The target was a DUF3992 domain-containing protein from Bacillales, and the sequence used here may represent just one domain of it.

Target sequence: MAKLGSCCGSKTSVHDSVCQDVTLTDETPVIVWENSTPFSINGTILVENASSSTADVTLTVTSNPATPAIAAIAPGNSVSVTANNISDIQLAGEAAEVANVKISYSLNYNF

The site combined several strands with neighboring loops, offering a mix of nonpolar side chains, acidic groups and exposed backbone. Facing it was a helical minibinder of 69 residues.

Starting binder sequence: SRYLKSARHRRIFRIIKRIIRVLARRMPEELREFLEFFRRKLRDDPGGNEGLYRATIEELEEVIREVEN

This is the structural model for those sequences.
Amino acid sequence: MAKLGSCCGSKTSVHDSVCQDVTLTDETPVIVWENSTPFSINGTILVENASSSTADVTLTVTSNPATPAIAAIAPGNSVSVTANNISDIQLAGEAAEVANVKISYSLNYNF
Amino acid sequence: SRYLKSARHRRIFRIIKRIIRVLARRMPEELREFLEFFRRKLRDDPGGNEGLYRATIEELEEVIREVEN
């Protein structure tokens, strides 16, 4: 028998959160996450460019509505982005420089 | 799964399995559409996700058999 509370107040989402370290050595974008499902995914991304880095970092969150890329995240700085319908998350550094990045994201898969 | 070589794909697959379980309980009629999505991705645009899609398809086929029995 279907539970009435499940029907009336149930959530149609699954949550995931990730924290990972990424080292960037040039301006080539690295895809750190990509939506591999048919579901709408919303969430918040936090990027921390370590003070030890020699490069600025560019964060690109591909989303709908579109989210402008965040360029020039300097060593020692952090930024966060909240977006809807996220299809991928990319990071890029600078040619011949090093960026030590911690990227965290909290995502909800809606269905 | 024999298709999942990276920690990232194993993590994503655990999430996909949770979604499949929710669909099986609440919206079992959607399971075949989910299966067709991954079959199309595997056929048309796998990218680096071939193993993830194959593992997902296997899981969906097994769950669909269970629900329809």

All structures and binding outcomes here were computed from models, not measured. Each variant was compared with the working design, meaning the best one up to that point.

## Variant 1: F37Y, F38W, L52Y

In the binder's second helix, F37 lay against target T37 and P38, and F38 against target S36 and P38. L52, in the third helix, grazed target S36. With all three swapped, predicted binding was essentially unchanged, and the starting design stayed. Both new tyrosines hydrogen-bonded to target S36, but binder R11 lost its salt bridge to target D16, perhaps offsetting them.

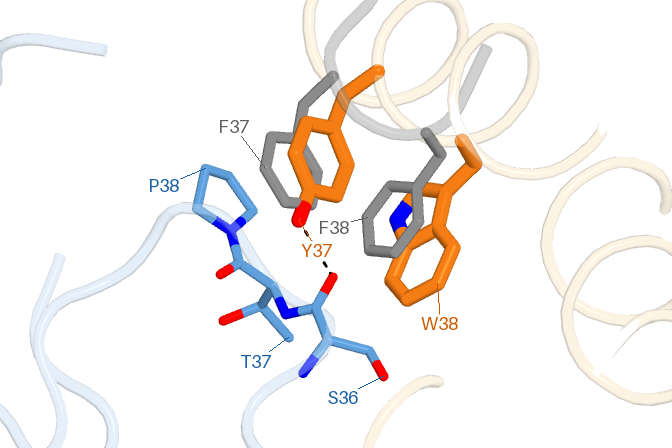
F37Y and F38W near target S36, T37 and P38, with old side chains in gray, new ones in orange and target residues in blue. Dashes in these pictures mark polar contacts in a single prediction; only those that persist from model to model count as bonds in the text.

## Variant 2: R18E, F37D

Acids replaced first-helix R18, which hydrogen-bonded to the backbone of target H15, and F37, which touched target T37 and P38. The pair ranked higher and became the working design. E18 rested on target V14 and D37 on target P38, while binder F38 and K41 picked up contacts with target F39 and P38, respectively. That repacking may have helped, though neither swap was tested alone.

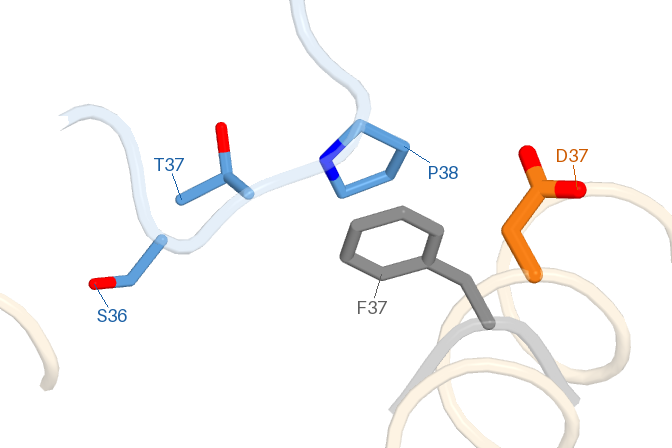
F37D beside target S36, T37 and P38.

## Variant 3: R11E, K41R

Binder R11, in the first helix, formed a salt bridge with target D16, hydrogen-bonded to the target's S17 backbone and touched its V18. Second-helix K41 leaned on target T37 and P38. The swaps brought a large predicted loss and were dropped. No reliable pose emerged, but repulsion between E11 and target D16 is a plausible cause.

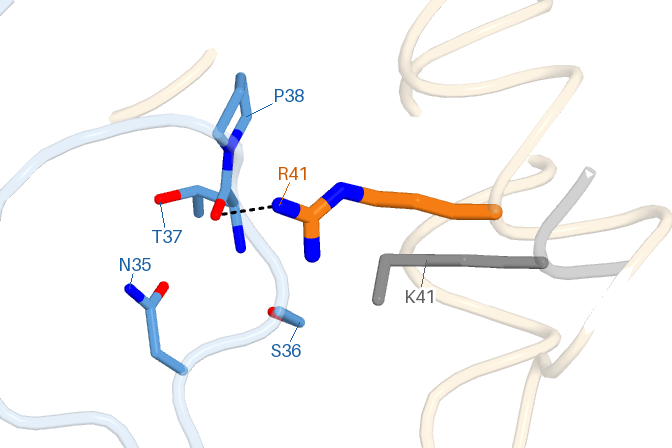
K41R alongside the target stretch from N35 to P38.

## Variant 4: F34L

The ring of second-helix F34 sat against target F39 and F111. With leucine there, the design was predicted to bind better, and the swap was kept. L34 touched only target F39, and binder F38 lost its own contact with that residue. A smaller nonpolar side chain may have fitted more comfortably, but the contacts alone do not explain the gain.

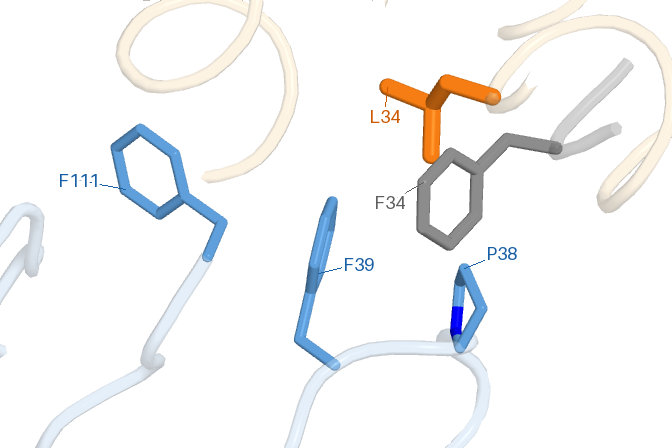
F34L with target P38, F39 and F111.

## Variant 5: F38Y

This swap added a hydroxyl to binder F38, which rested on target P38. Predicted binding was sharply reduced, so phenylalanine stayed. Y38 gained a hydrogen bond to the target's S36 backbone, but binder I16 and K41 lost their contacts with target T37 and P38, and binder N49 switched its hydrogen bond from target S36 to E34. In this setting, the rearrangement may have cost more than the new bond returned.

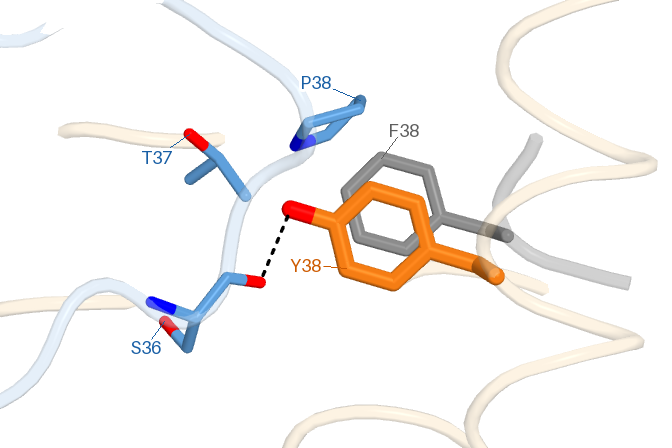
F38Y next to target S36, T37 and P38.

## Variant 6: R11M, F38I

Methionine replaced binder R11, the salt-bridge partner of target D16, while isoleucine replaced the F38 ring on target P38. The variant ranked far lower and was set aside. It could not be placed confidently on the target, so the lost charge, the lost ring or both could have been responsible.

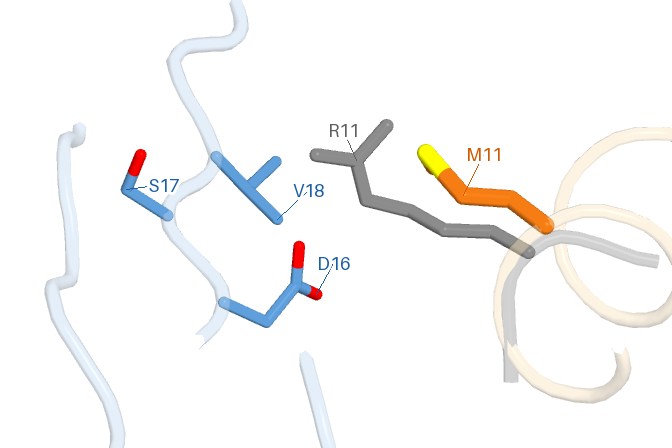
R11M laid onto the earlier design's pose, near target D16, S17 and V18.

## Variant 7: F38E, N49L

Binder F38 touched target P38, and N49, in a binder loop, hydrogen-bonded to target S36. Changing both caused a large predicted loss, and neither swap was kept. The pose was uncertain, but glutamate is a poor substitute for a ring against proline, and a leucine side chain cannot hydrogen-bond.

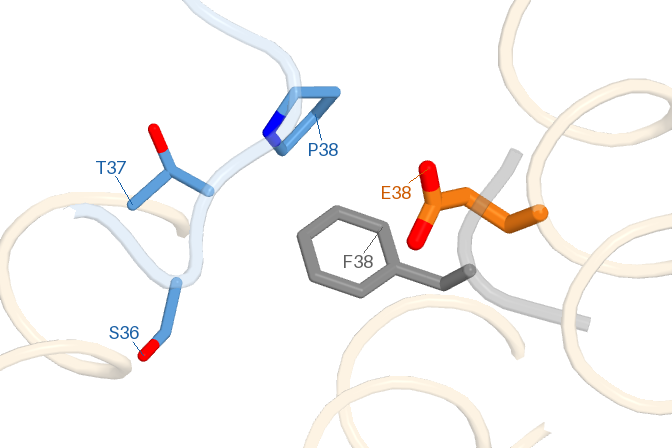
F38E by target S36, T37 and P38.

## Variant 8: I19N, L34I, L52F

First-helix I19 nestled among target V14, F39, Y109 and F111. Binder L34 touched target F39, and L52 skimmed target S36. The triple swap was predicted to bind far worse and was discarded. No dependable pose was available, though putting polar asparagine into a hydrophobic cluster seems the likeliest problem.

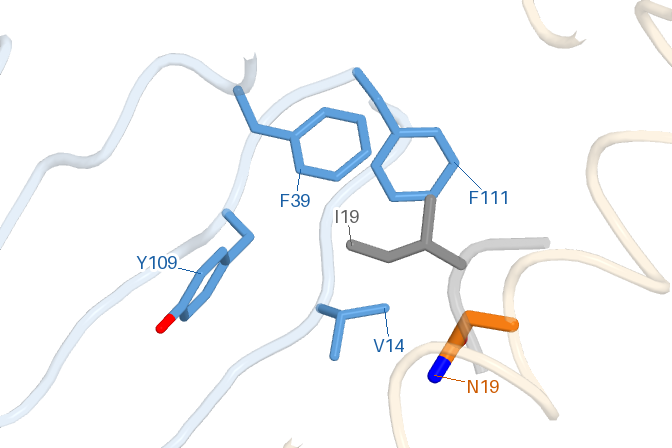
I19N overlaid on the earlier design's pose, among target V14, F39, Y109 and F111.

## Variant 9: E18R

Binder E18, lying against target V14, reverted to arginine. Predicted binding held about level, so the working design kept glutamate. R18 maintained the contact and restored the hydrogen bond to the target's H15 backbone. The position seemed to tolerate either charge, perhaps because both side chains can pack through their carbon stems.

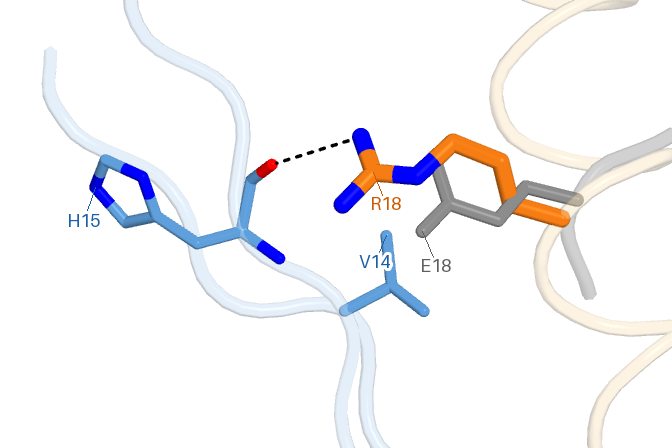
E18R beside target V14 and H15.

## Variant 10: R8I

Early in the first helix, R8 hydrogen-bonded to the backbone of target E34. Isoleucine ranked lower and was not adopted. It only brushed target V32, while binder K41 lost contact with target T37 and binder Y53 lost a hydrogen bond to the target's S36 backbone. Arginine's reach and polar tip probably helped seat this region.

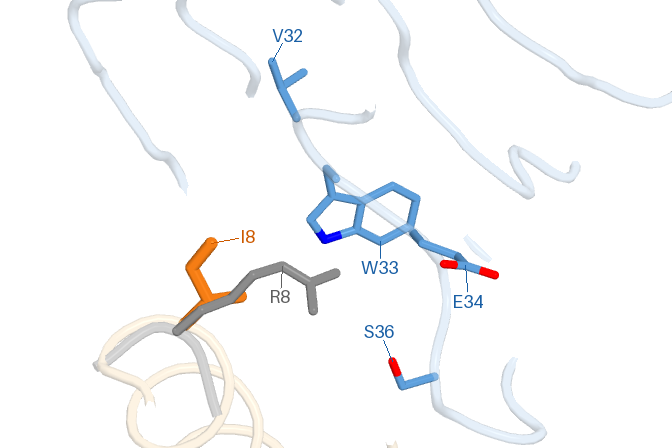
R8I near target V32, W33, E34 and S36.

## Variant 11: R8D, F38L

These swaps removed binder R8's link to the target's E34 backbone and the F38 ring over target P38. Predicted binding fell steeply, leaving the working design as it was. The model offered no trustworthy pose. A short acid near target E34 could be unfavorable, as could losing the aromatic surface.

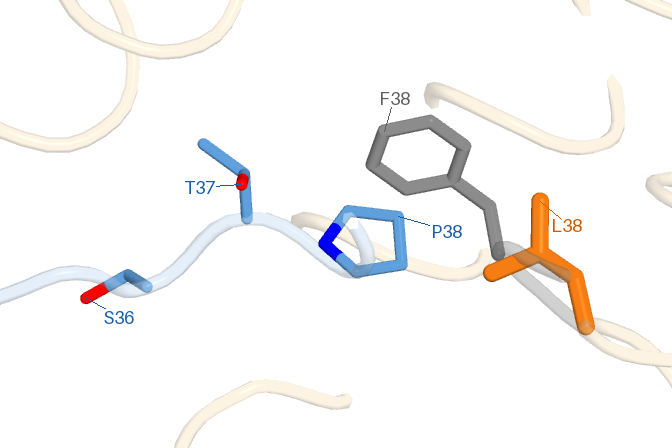
F38L with target S36, T37 and P38.

## Variant 12: D37W, G48R

Binder D37 touched only target P38, and loop residue G48 had no consistent target contact. Together, the swaps gave a predicted gain and were carried forward. W37 spread across target S36, T37 and P38, and R48 formed a salt bridge with target E34. Binder M27 also reached target F111, while binder K41 lost its hold on the target loop. Broader packing and charge pairing could both have contributed.

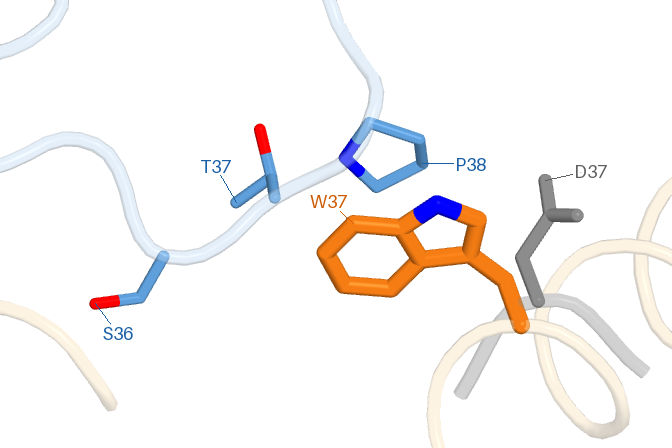
D37W against target S36, T37 and P38.

## Variant 13: R48K

Lysine replaced binder R48, the salt-bridge partner of target E34. The ranking hardly moved, and arginine stayed. K48 made no lasting target contact, which suggests that the bridge was worth little on its own.

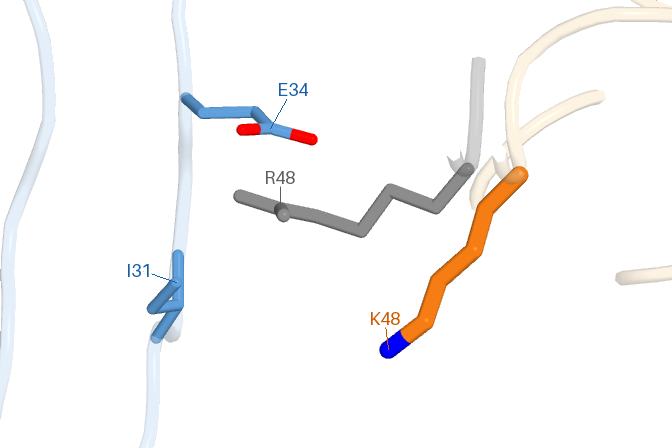
R48K near target I31 and E34.

## Variant 14: I15V, F38Y

First-helix I15 lay against target D16 and Y109, and binder F38 against target P38. Predicted binding was improved, and both swaps joined the working design. V15 kept the same partners, while Y38 packed against target S36 and hydrogen-bonded to its backbone.

F38Y alone had caused a large predicted loss in variant 5. The smaller valine, or the W37 and R48 acquired since, may have let the tyrosine settle differently. A swap's value can depend on the residues around it.

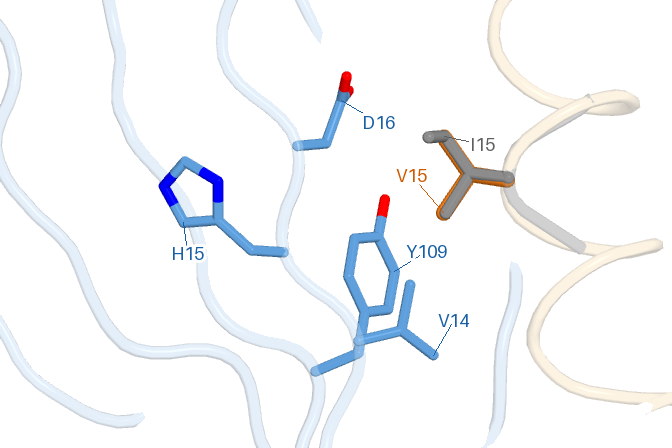
I15V among target V14, H15, D16 and Y109.

## Variant 15: R8F, I19D

By now binder R8 only grazed target I31, V32 and E34, whereas I19 still sat among target V14, F39, Y109 and F111. This pair ranked far lower and was dropped. The pose was unresolved, but burying a charge in that cluster would probably be costly, in line with the variant containing I19N.

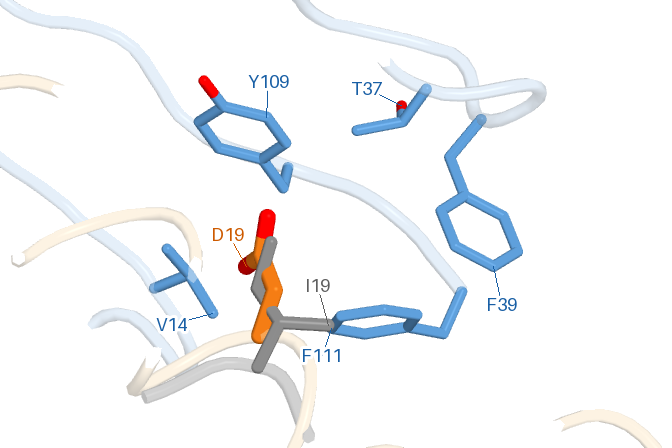
I19D with target V14, T37, F39, Y109 and F111.

## Variant 16: R11W

In the working design, binder R11 rested on target V18. Tryptophan reduced predicted binding and was not kept. W11 retained that contact and also packed against and hydrogen-bonded to target D16, so the contacts do not account for the loss. A positive charge near that acid may have mattered even without a steady salt bridge.

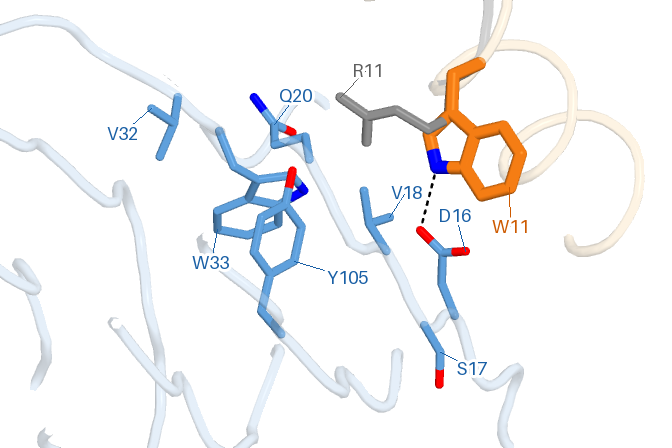
R11W near target D16, S17, V18 and Q20.

## Variant 17: L23W, W37Y

Late in the first helix, L23 touched target F111, while binder W37 covered target S36, T37 and P38. The variant was predicted to bind worse, and the working design stood. W23 reached target L4 and F39 as well as F111, but Y37 lost target S36. Either crowding at binder position 23 or thinner coverage of the target loop might explain the result.

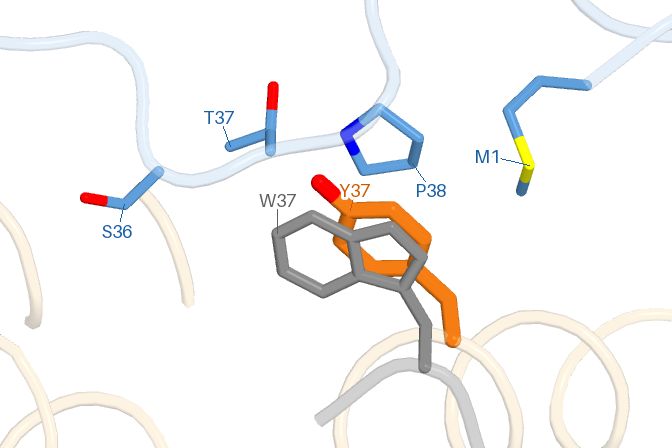
W37Y with target M1, S36, T37 and P38.

## Variant 18: E18D, L23F

Binder E18, on target V14, was shortened, and L23, on target F111, became aromatic. Predicted binding was about the same, so neither swap was retained. D18 still touched target V14, F23 added target F39, and binder R11 and R26 gained hydrogen bonds to target Q20 and S10. These extra contacts brought no clear advantage.

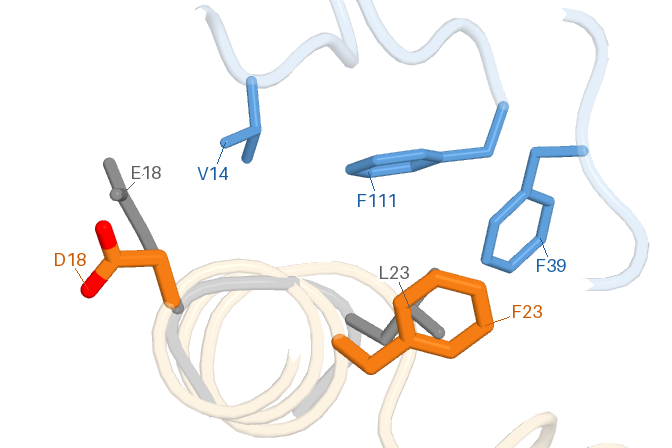
L23F and E18D beside target V14, F39 and F111.

## Variant 19: E18R, L23M, E30R

Binder E18 and L23 rested on target V14 and F111, respectively, while second-helix E30 had no regular target partner. The three swaps produced a predicted gain and were kept. R18 held on to target V14, hydrogen-bonded to the target's H15 backbone and formed a salt bridge with its D16. M23 stayed on target F111, and R30 lightly brushed target F39 and F111. Binder R11 also bonded to target Q20, and binder I12 met target W33.

E18R alone had made little difference earlier, when it formed no salt bridge. The new bridge may have helped, but the credit cannot be divided among the swaps.

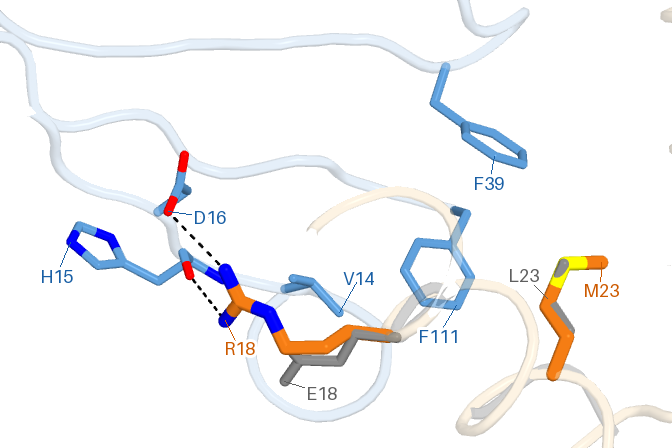
E18R and L23M with target V14, H15, D16, F39 and F111.

## The resulting design

Variant 19 was the best overall and was predicted to bind far better than the start. It carried I15V, L23M, E30R, F34L, F37W, F38Y and G48R, with position 18 back at its original arginine.

Final binder sequence: SRYLKSARHRRIFRVIKRIIRVMARRMPERLRELLEWYRRKLRDDPGRNEGLYRATIEELEEVIREVEN

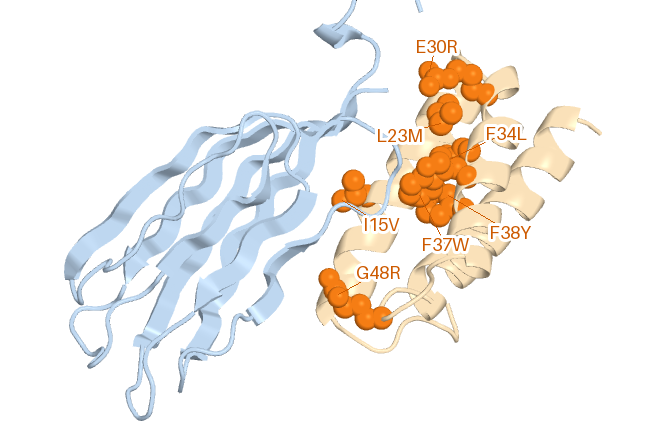
The whole final complex, with the target in pale blue, the binder in pale orange and side chains that differ from the start as orange spheres.

## What this target wants

The predictions favored a nonpolar center, with binder I19 among target V14, F39, Y109 and F111, flanked by binder V15, V22, M23, M27 and L34. Along the target's S36 to P38 loop, they favored tryptophan at binder position 37 and an aromatic ring at 38, where the choice between phenylalanine and tyrosine depended on context. Arginine was preferred at binder positions 8 and 11, near the target's acidic strand residues, while positions 18 and 48 were more forgiving.

The changes to avoid were a polar residue at binder position 19, a nonaromatic one at 38, and the loss of arginine at 8 or 11, though the first two warnings rest on combined swaps. Extra contacts alone did not reliably improve predicted binding.